The target is 6-carboxy-5,6,7,8-tetrahydropterin synthase from Alphaproteobacteria.

Target sequence: MFEITKSVNFEAAHYMGGKPEGHPYRNVHGHSFRLEATVAGTVKPGEQWVEDFSHLTAALDATAAKLDHKLLNDIEGLDVPTLERICLWAAADLAPALPGLTRVAVARPSLNERCELVL

Starting minibinder: GLTPFERAIVAMSDKEFHAYLLAALENFIERKRAAEEAGDDELVQAVTDERFDFFFHIFEVREDNQ

Co-folded model of the target and the binder:
Amino acid sequence: MFEITKSVNFEAAHYMGGKPEGHPYRNVHGHSFRLEATVAGTVKPGEQWVEDFSHLTAALDATAAKLDHKLLNDIEGLDVPTLERICLWAAADLAPALPGLTRVAVARPSLNERCELVL
Amino acid sequence: GLTPFERAIVAMSDKEFHAYLLAALENFIERKRAAEEAGDDELVQAVTDERFDFFFHIFEVREDNQ
Repeated sequence: MFEITKSVNFEAAHYMGGKPEGHPYRNVHGHSFRLEATVAGTVKPGEQWVEDFSHLTAALDATAAKLDHKLLNDIEGLDVPTLERICLWAAADLAPALPGLTRVAVARPSLNERCELVL
Repeated sequence: GLTPFERAIVAMSDKEFHAYLLAALENFIERKRAAEEAGDDELVQAVTDERFDFFFHIFEVREDNQ
């Protein structure tokens, strides 16, 4: 069995909720994020690969485009946009296109932070 | 023809559909976690297989009917 992994970067803003709208302690931050997905499978008879990297790339690009240049807090399901919640959100969006999806990770490379969701 | 469930999947807006996918994924994750905690390896595999089949099915239903 093989696992193949691809990643894509996106730029987004967020703030940590818990204060009412307009509260002076709500600060919007921007980050570069890295979204990573892993698909597992076997090389079937008559084939030379587990999954086409172009298919994995297309799925990742489509999911990342929904997050890119957005305020994450405004996206349904990301009201509190922790790395854990972003992983869940992205995994749910990727799962229909990538049935063999086994892992999703989201990182903030500038902060050396990475969260991985194992499915 | 489509089942009532499948008609509901097709009728969802993209926003509604993603909210549904997220809720479904969280449910599968919790079911797998509970099976692992119980040491029930057969159930772990069954939940995993069900998740793959479920997401593949609903993707096909929307793709084929939108």

Every structure and binding outcome here is a computational estimate, and none has been measured.

What happens when L25Y puts a tyrosine in the binder's second helix? The mutation is predicted to destabilize the complex greatly. Leu25 rests against the target's helical Ala91 and Ala92, whereas the variant has no reliable placement. Alanines let a partner helix come close, which may leave too little room for a ring. The starting design remains the incumbent, the best so far and the basis for the next step.

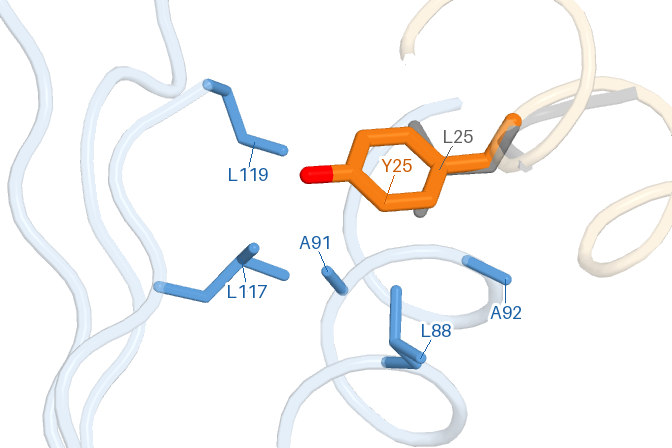
L25Y overlaid on the earlier pose near target Ala91, Ala92 and Leu119, with the old side chain gray, the new one orange and target residues blue. Throughout, dashed lines are the polar contacts of just the one model drawn; only those that persist from model to model count as bonds in the text.

How does K32F, farther along that helix, fare? It is predicted to be very damaging and is dropped. Lys32 lies against target Leu119 and hydrogen-bonds to its backbone. A phenylalanine side chain cannot donate that bond, which may be why no convincing bound arrangement emerges.

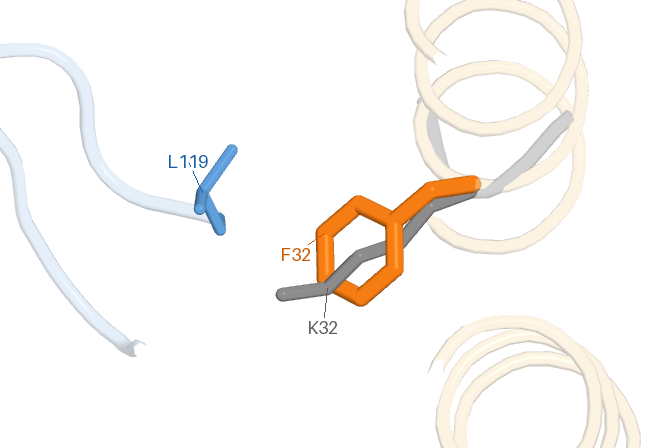
K32F overlaid on the earlier pose, beside target Leu119.

What does F52W do in the binder's third helix? This step is predicted to destabilize the complex, so the incumbent stands. Phe52 meets Pro99 in a target loop. Tryptophan may be too bulky there, though the variant's position is too uncertain to show a cause.

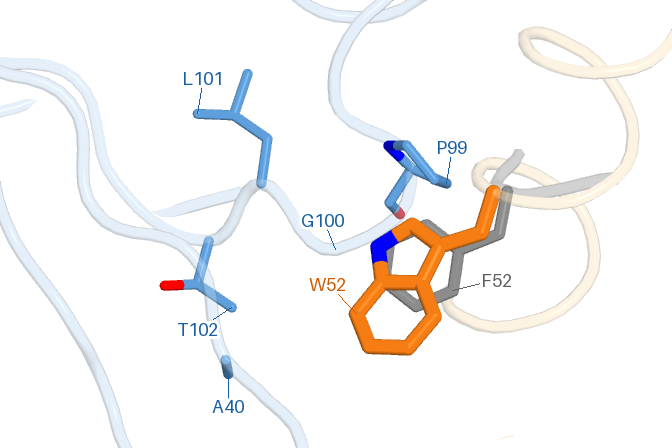
F52W with target Pro99, Gly100, Leu101 and Thr102.

And F56M, one turn along? It is predicted to be tolerated, with essentially no change, and the incumbent keeps Phe56. Methionine touches target Pro99 as phenylalanine does, suggesting that this contact does not require an aromatic ring.

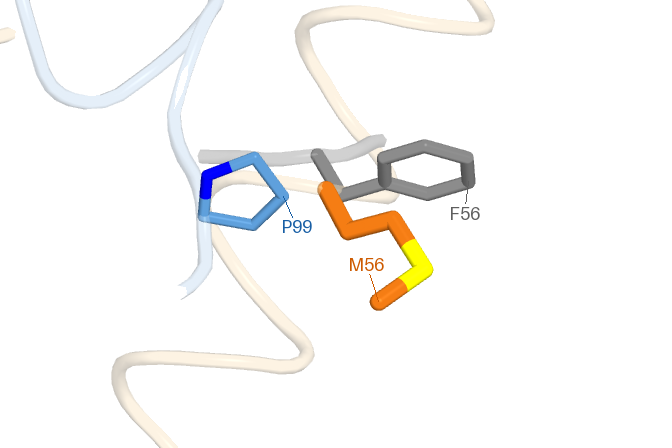
F56M beside target Pro99.

What follows when L21S places a small polar residue in the second helix? The mutation is predicted to stabilize the complex greatly, and the variant becomes the incumbent. Leu21 contacts target Ala92 and Pro96, while serine keeps only Ala92. However, binder Phe17 now reaches Pro96, and binder His18 gains a contact with Ala92. The smaller side chain plausibly lets its neighbors settle against the target helix.

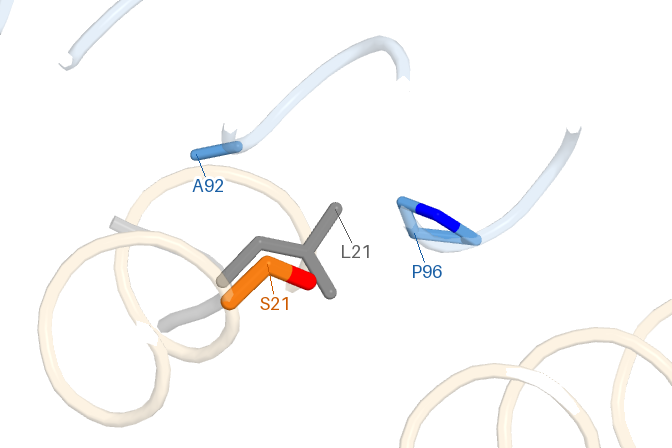
L21S with target Ala92 and Pro96.

How does this Ser21 design respond to F55M in the third helix? The step is predicted to be damaging and is not kept. Both side chains lie against target Ala95 and Pro96, so the contacts alone do not explain the difference. A flat, rigid ring may cover this patch better than a flexible chain.

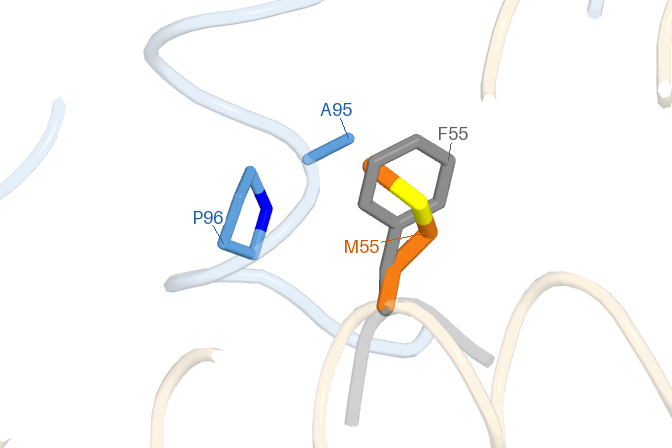
F55M with target Ala95 and Pro96.

What is the effect of L25M in the second helix? It is predicted to destabilize the complex severely, and Leu25 stays. Methionine retains leucine's contacts with target Ala91, Ala92 and Leu119 and adds Leu88, but binder His18 loses touch with Ala92. The longer chain may disturb the fit nearby, a reminder that an added contact need not improve a design.

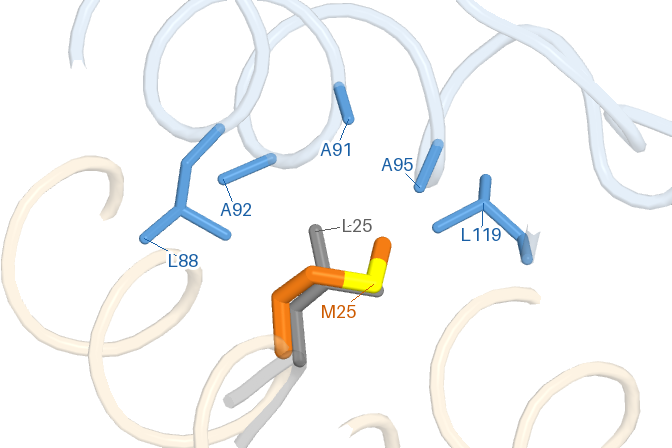
L25M among target Leu88, Ala91, Ala92, Ala95 and Leu119.

What if K32N puts a shorter polar side chain in the second helix? This is predicted to be damaging, leaving the incumbent unchanged. Asparagine only grazes target Leu119 and loses lysine's hydrogen bond to its backbone. Taken with K32F, this suggests that the position needs both reach and a hydrogen-bond donor.

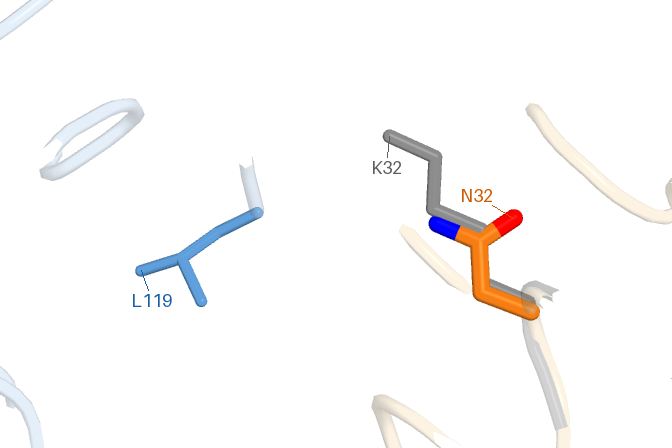
K32N beside target Leu119.

Where does R51L, in the third helix, lead? It is predicted to destabilize the complex sharply and is set aside. In the incumbent, Arg51 hydrogen-bonds to the backbone of target Leu101 and leans on target Leu119. With leucine, the binder cannot be placed with confidence, perhaps because a short hydrocarbon cannot replace that polar anchor.

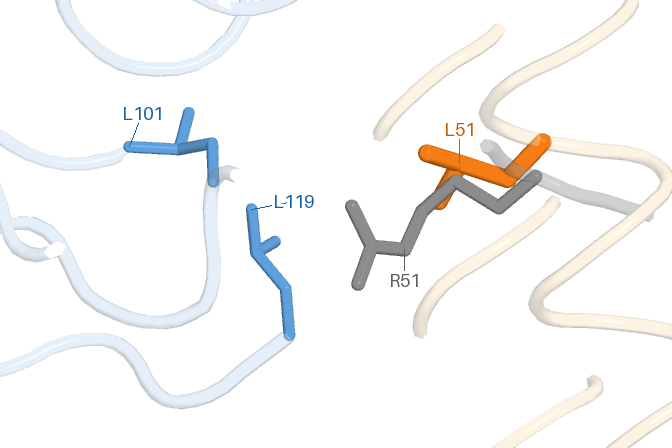
R51L with target Leu101 and Leu119.

How does the second helix take a ring through L22F? The step is predicted to be highly damaging, so Leu22 remains. That leucine sits against target Leu88 and Ala92, and the variant yields no dependable binding geometry. Phenylalanine is also hydrophobic, so size or shape is the likelier problem.

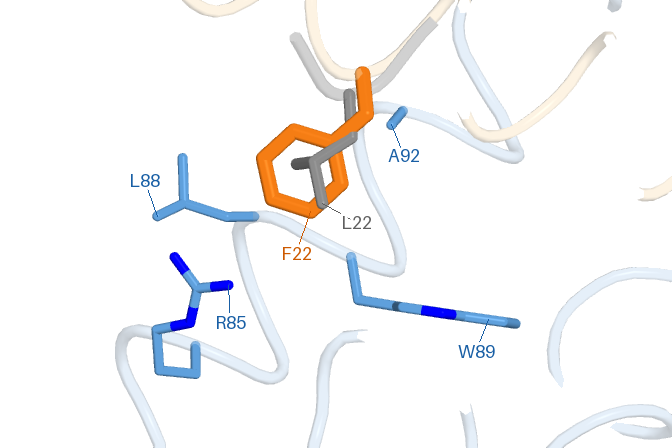
L22F among target Arg85, Leu88, Trp89 and Ala92.

What about the same swap one turn along, L25F? It is predicted to destabilize the complex greatly and is discarded. Leucine's contacts with target Ala91, Ala92 and Leu119 give way to an uncertain placement. Since phenylalanine lacks tyrosine's hydroxyl, that group alone is unlikely to explain the earlier L25Y result.

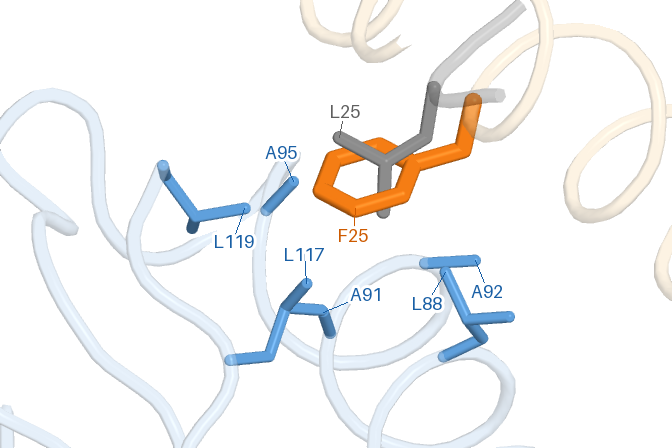
L25F among target Leu88, Ala91, Ala92 and Leu119.

And if L25K brings a charge to this position? This too is predicted to be severely damaging, and the incumbent holds. No trustworthy arrangement emerges for the variant. Leucine's partners on the target are all nonpolar, and burying a charged amine among them would probably be costly.

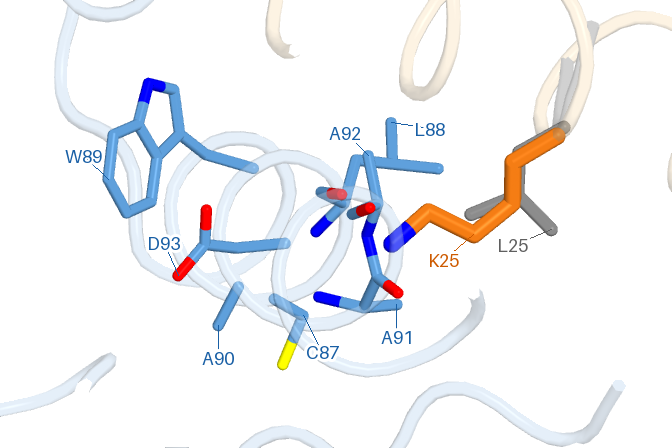
L25K overlaid on the earlier pose, near target Leu88, Trp89, Ala91 and Ala92.

What does a charge do in the third helix, with F56R? The mutation is predicted to be advantageous and joins L21S in the incumbent. Arginine contacts target Pro99 just as phenylalanine does, so the contacts leave the gain unexplained. Its hydrocarbon stem may cover the proline while its charged tip stays in water, a combination that neither phenylalanine nor methionine offers.

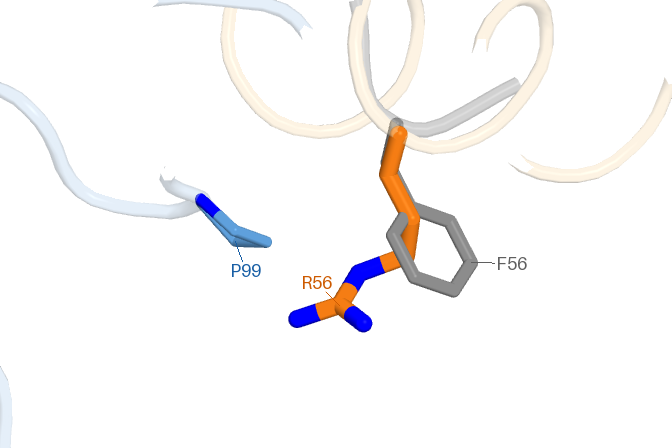
F56R beside target Pro99.

What comes of L22I, which exchanges a second-helix leucine for its isomer? It is predicted to destabilize the complex greatly and is not adopted. Isoleucine keeps target Leu88 but trades Ala92 for Trp89. Binder His18 loses both its hydrogen bond to the Trp89 backbone and its Ala92 contact, and binder Phe17 leaves target Pro96. Binder Glu26, Ile29 and Phe52 pick up target Leu88, Leu117 and Pro96, respectively, without making up the difference. Branching closer to the backbone seems to shift how the whole binder sits.

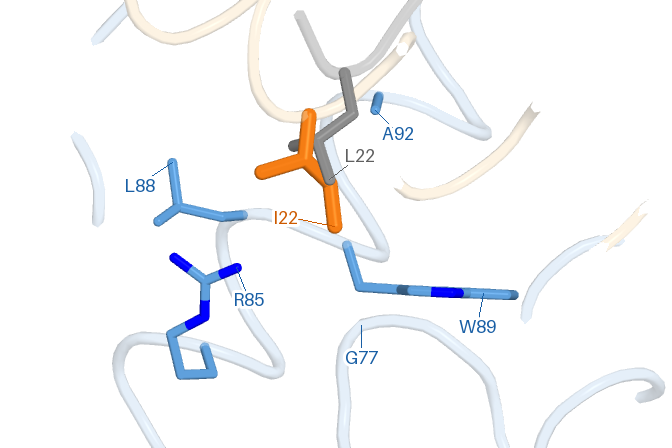
L22I among target Arg85, Leu88, Trp89 and Ala92.

How does I29V, which trims one carbon from a second-helix side chain, turn out? The step is predicted to be damaging, so Ile29 is retained. Isoleucine nestles against target Leu119, whereas valine only brushes that residue and target Leu88. It appears too short to fill the space.

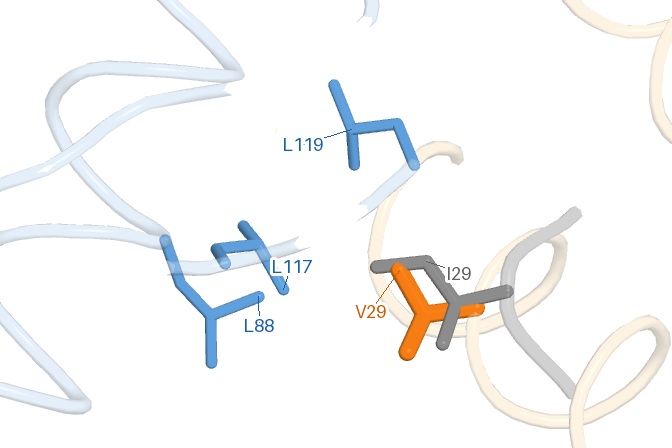
I29V with target Leu88, Leu117 and Leu119.

What happens with H18M, early in the second helix? It is predicted to be very damaging, and the incumbent is unchanged. His18 hydrogen-bonds to the backbone of target Trp89 and lies against Trp89, Ala92 and Asp93. Methionine touches target Glu76 and Trp89 but lacks the bond. Binder Leu25 and Ile29 gain target Leu88 and Leu117, while binder Phe17, Ser21 and Phe59 lose target Pro96, Ala92 and Ala97, respectively. The histidine's bond may be what holds the helices in register.

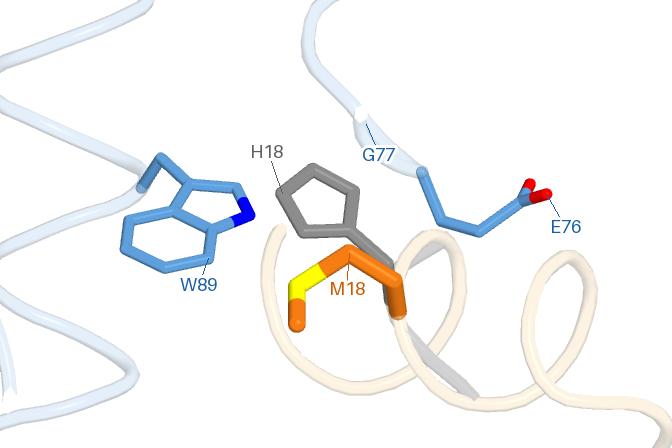
H18M with the old binder overlaid on the new pose, near target Glu76, Gly77 and Trp89.

What results when F59G removes a side chain from the third helix? The mutation is predicted to stabilize the complex and is carried forward. Phe59 rests on target Pro96 and Ala97, while glycine scarcely reaches Pro96. Lost contacts do not explain a gain, though removing the ring might ease crowding at this end of the helix.

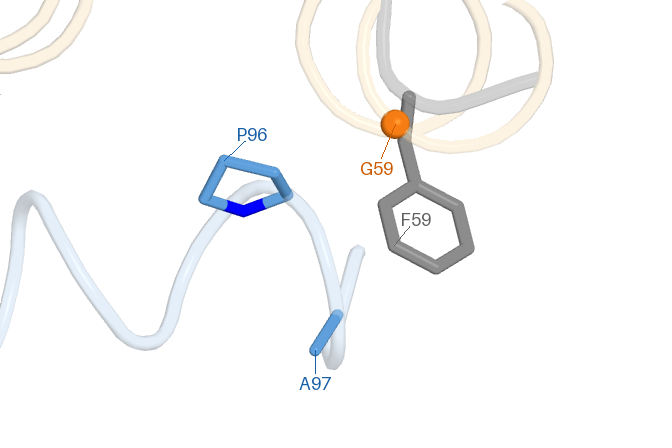
F59G with target Pro96 and Ala97.

The best design overall carries L21S, F56R and F59G. It is predicted to form a far more stable complex than the start, and its interface is modelled with confidence.

Final sequence: GLTPFERAIVAMSDKEFHAYSLAALENFIERKRAAEEAGDDELVQAVTDERFDFFRHIGEVREDNQ

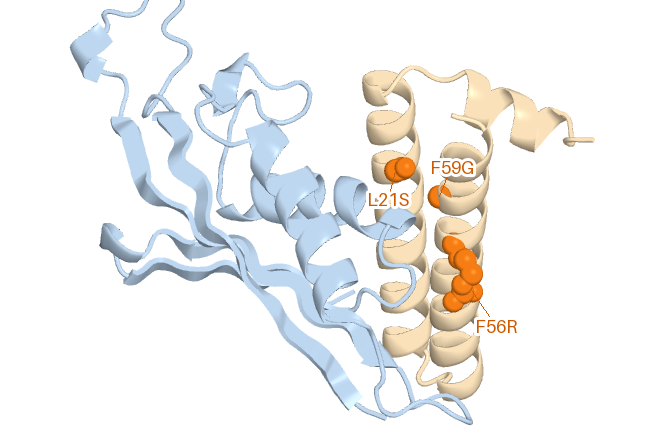
The whole final complex, with the target pale blue, the binder pale orange and the side chains that differ from the start as orange spheres.

The predictions favor a binder that fits closely against the target's helical stretch from Leu88 to Pro96. On the binder's second helix, that means leucine at positions 22 and 25, a small residue such as serine at 21, and isoleucine at 29 to reach target Leu119. The rings of binder Phe17 and Phe55 cover target Pro96, and binder Phe52 covers the target loop at Pro99 and Gly100. At binder positions 56 and 59, arginine and glycine, respectively, are preferred to phenylalanine.

Around this largely nonpolar center, the predictions favor side chains that hydrogen-bond to the target's backbone: binder His18 to Trp89, Lys32 to Leu119 and Arg51 to Leu101. Binder Glu26 also forms a salt bridge with target Arg85, though no step tests its contribution. The changes to avoid, by these predictions, are removing the backbone bonds, putting a ring, a charge or methionine at 25, altering the size or branching at 22, shortening 29, enlarging the ring at 52 and giving up the ring at 55.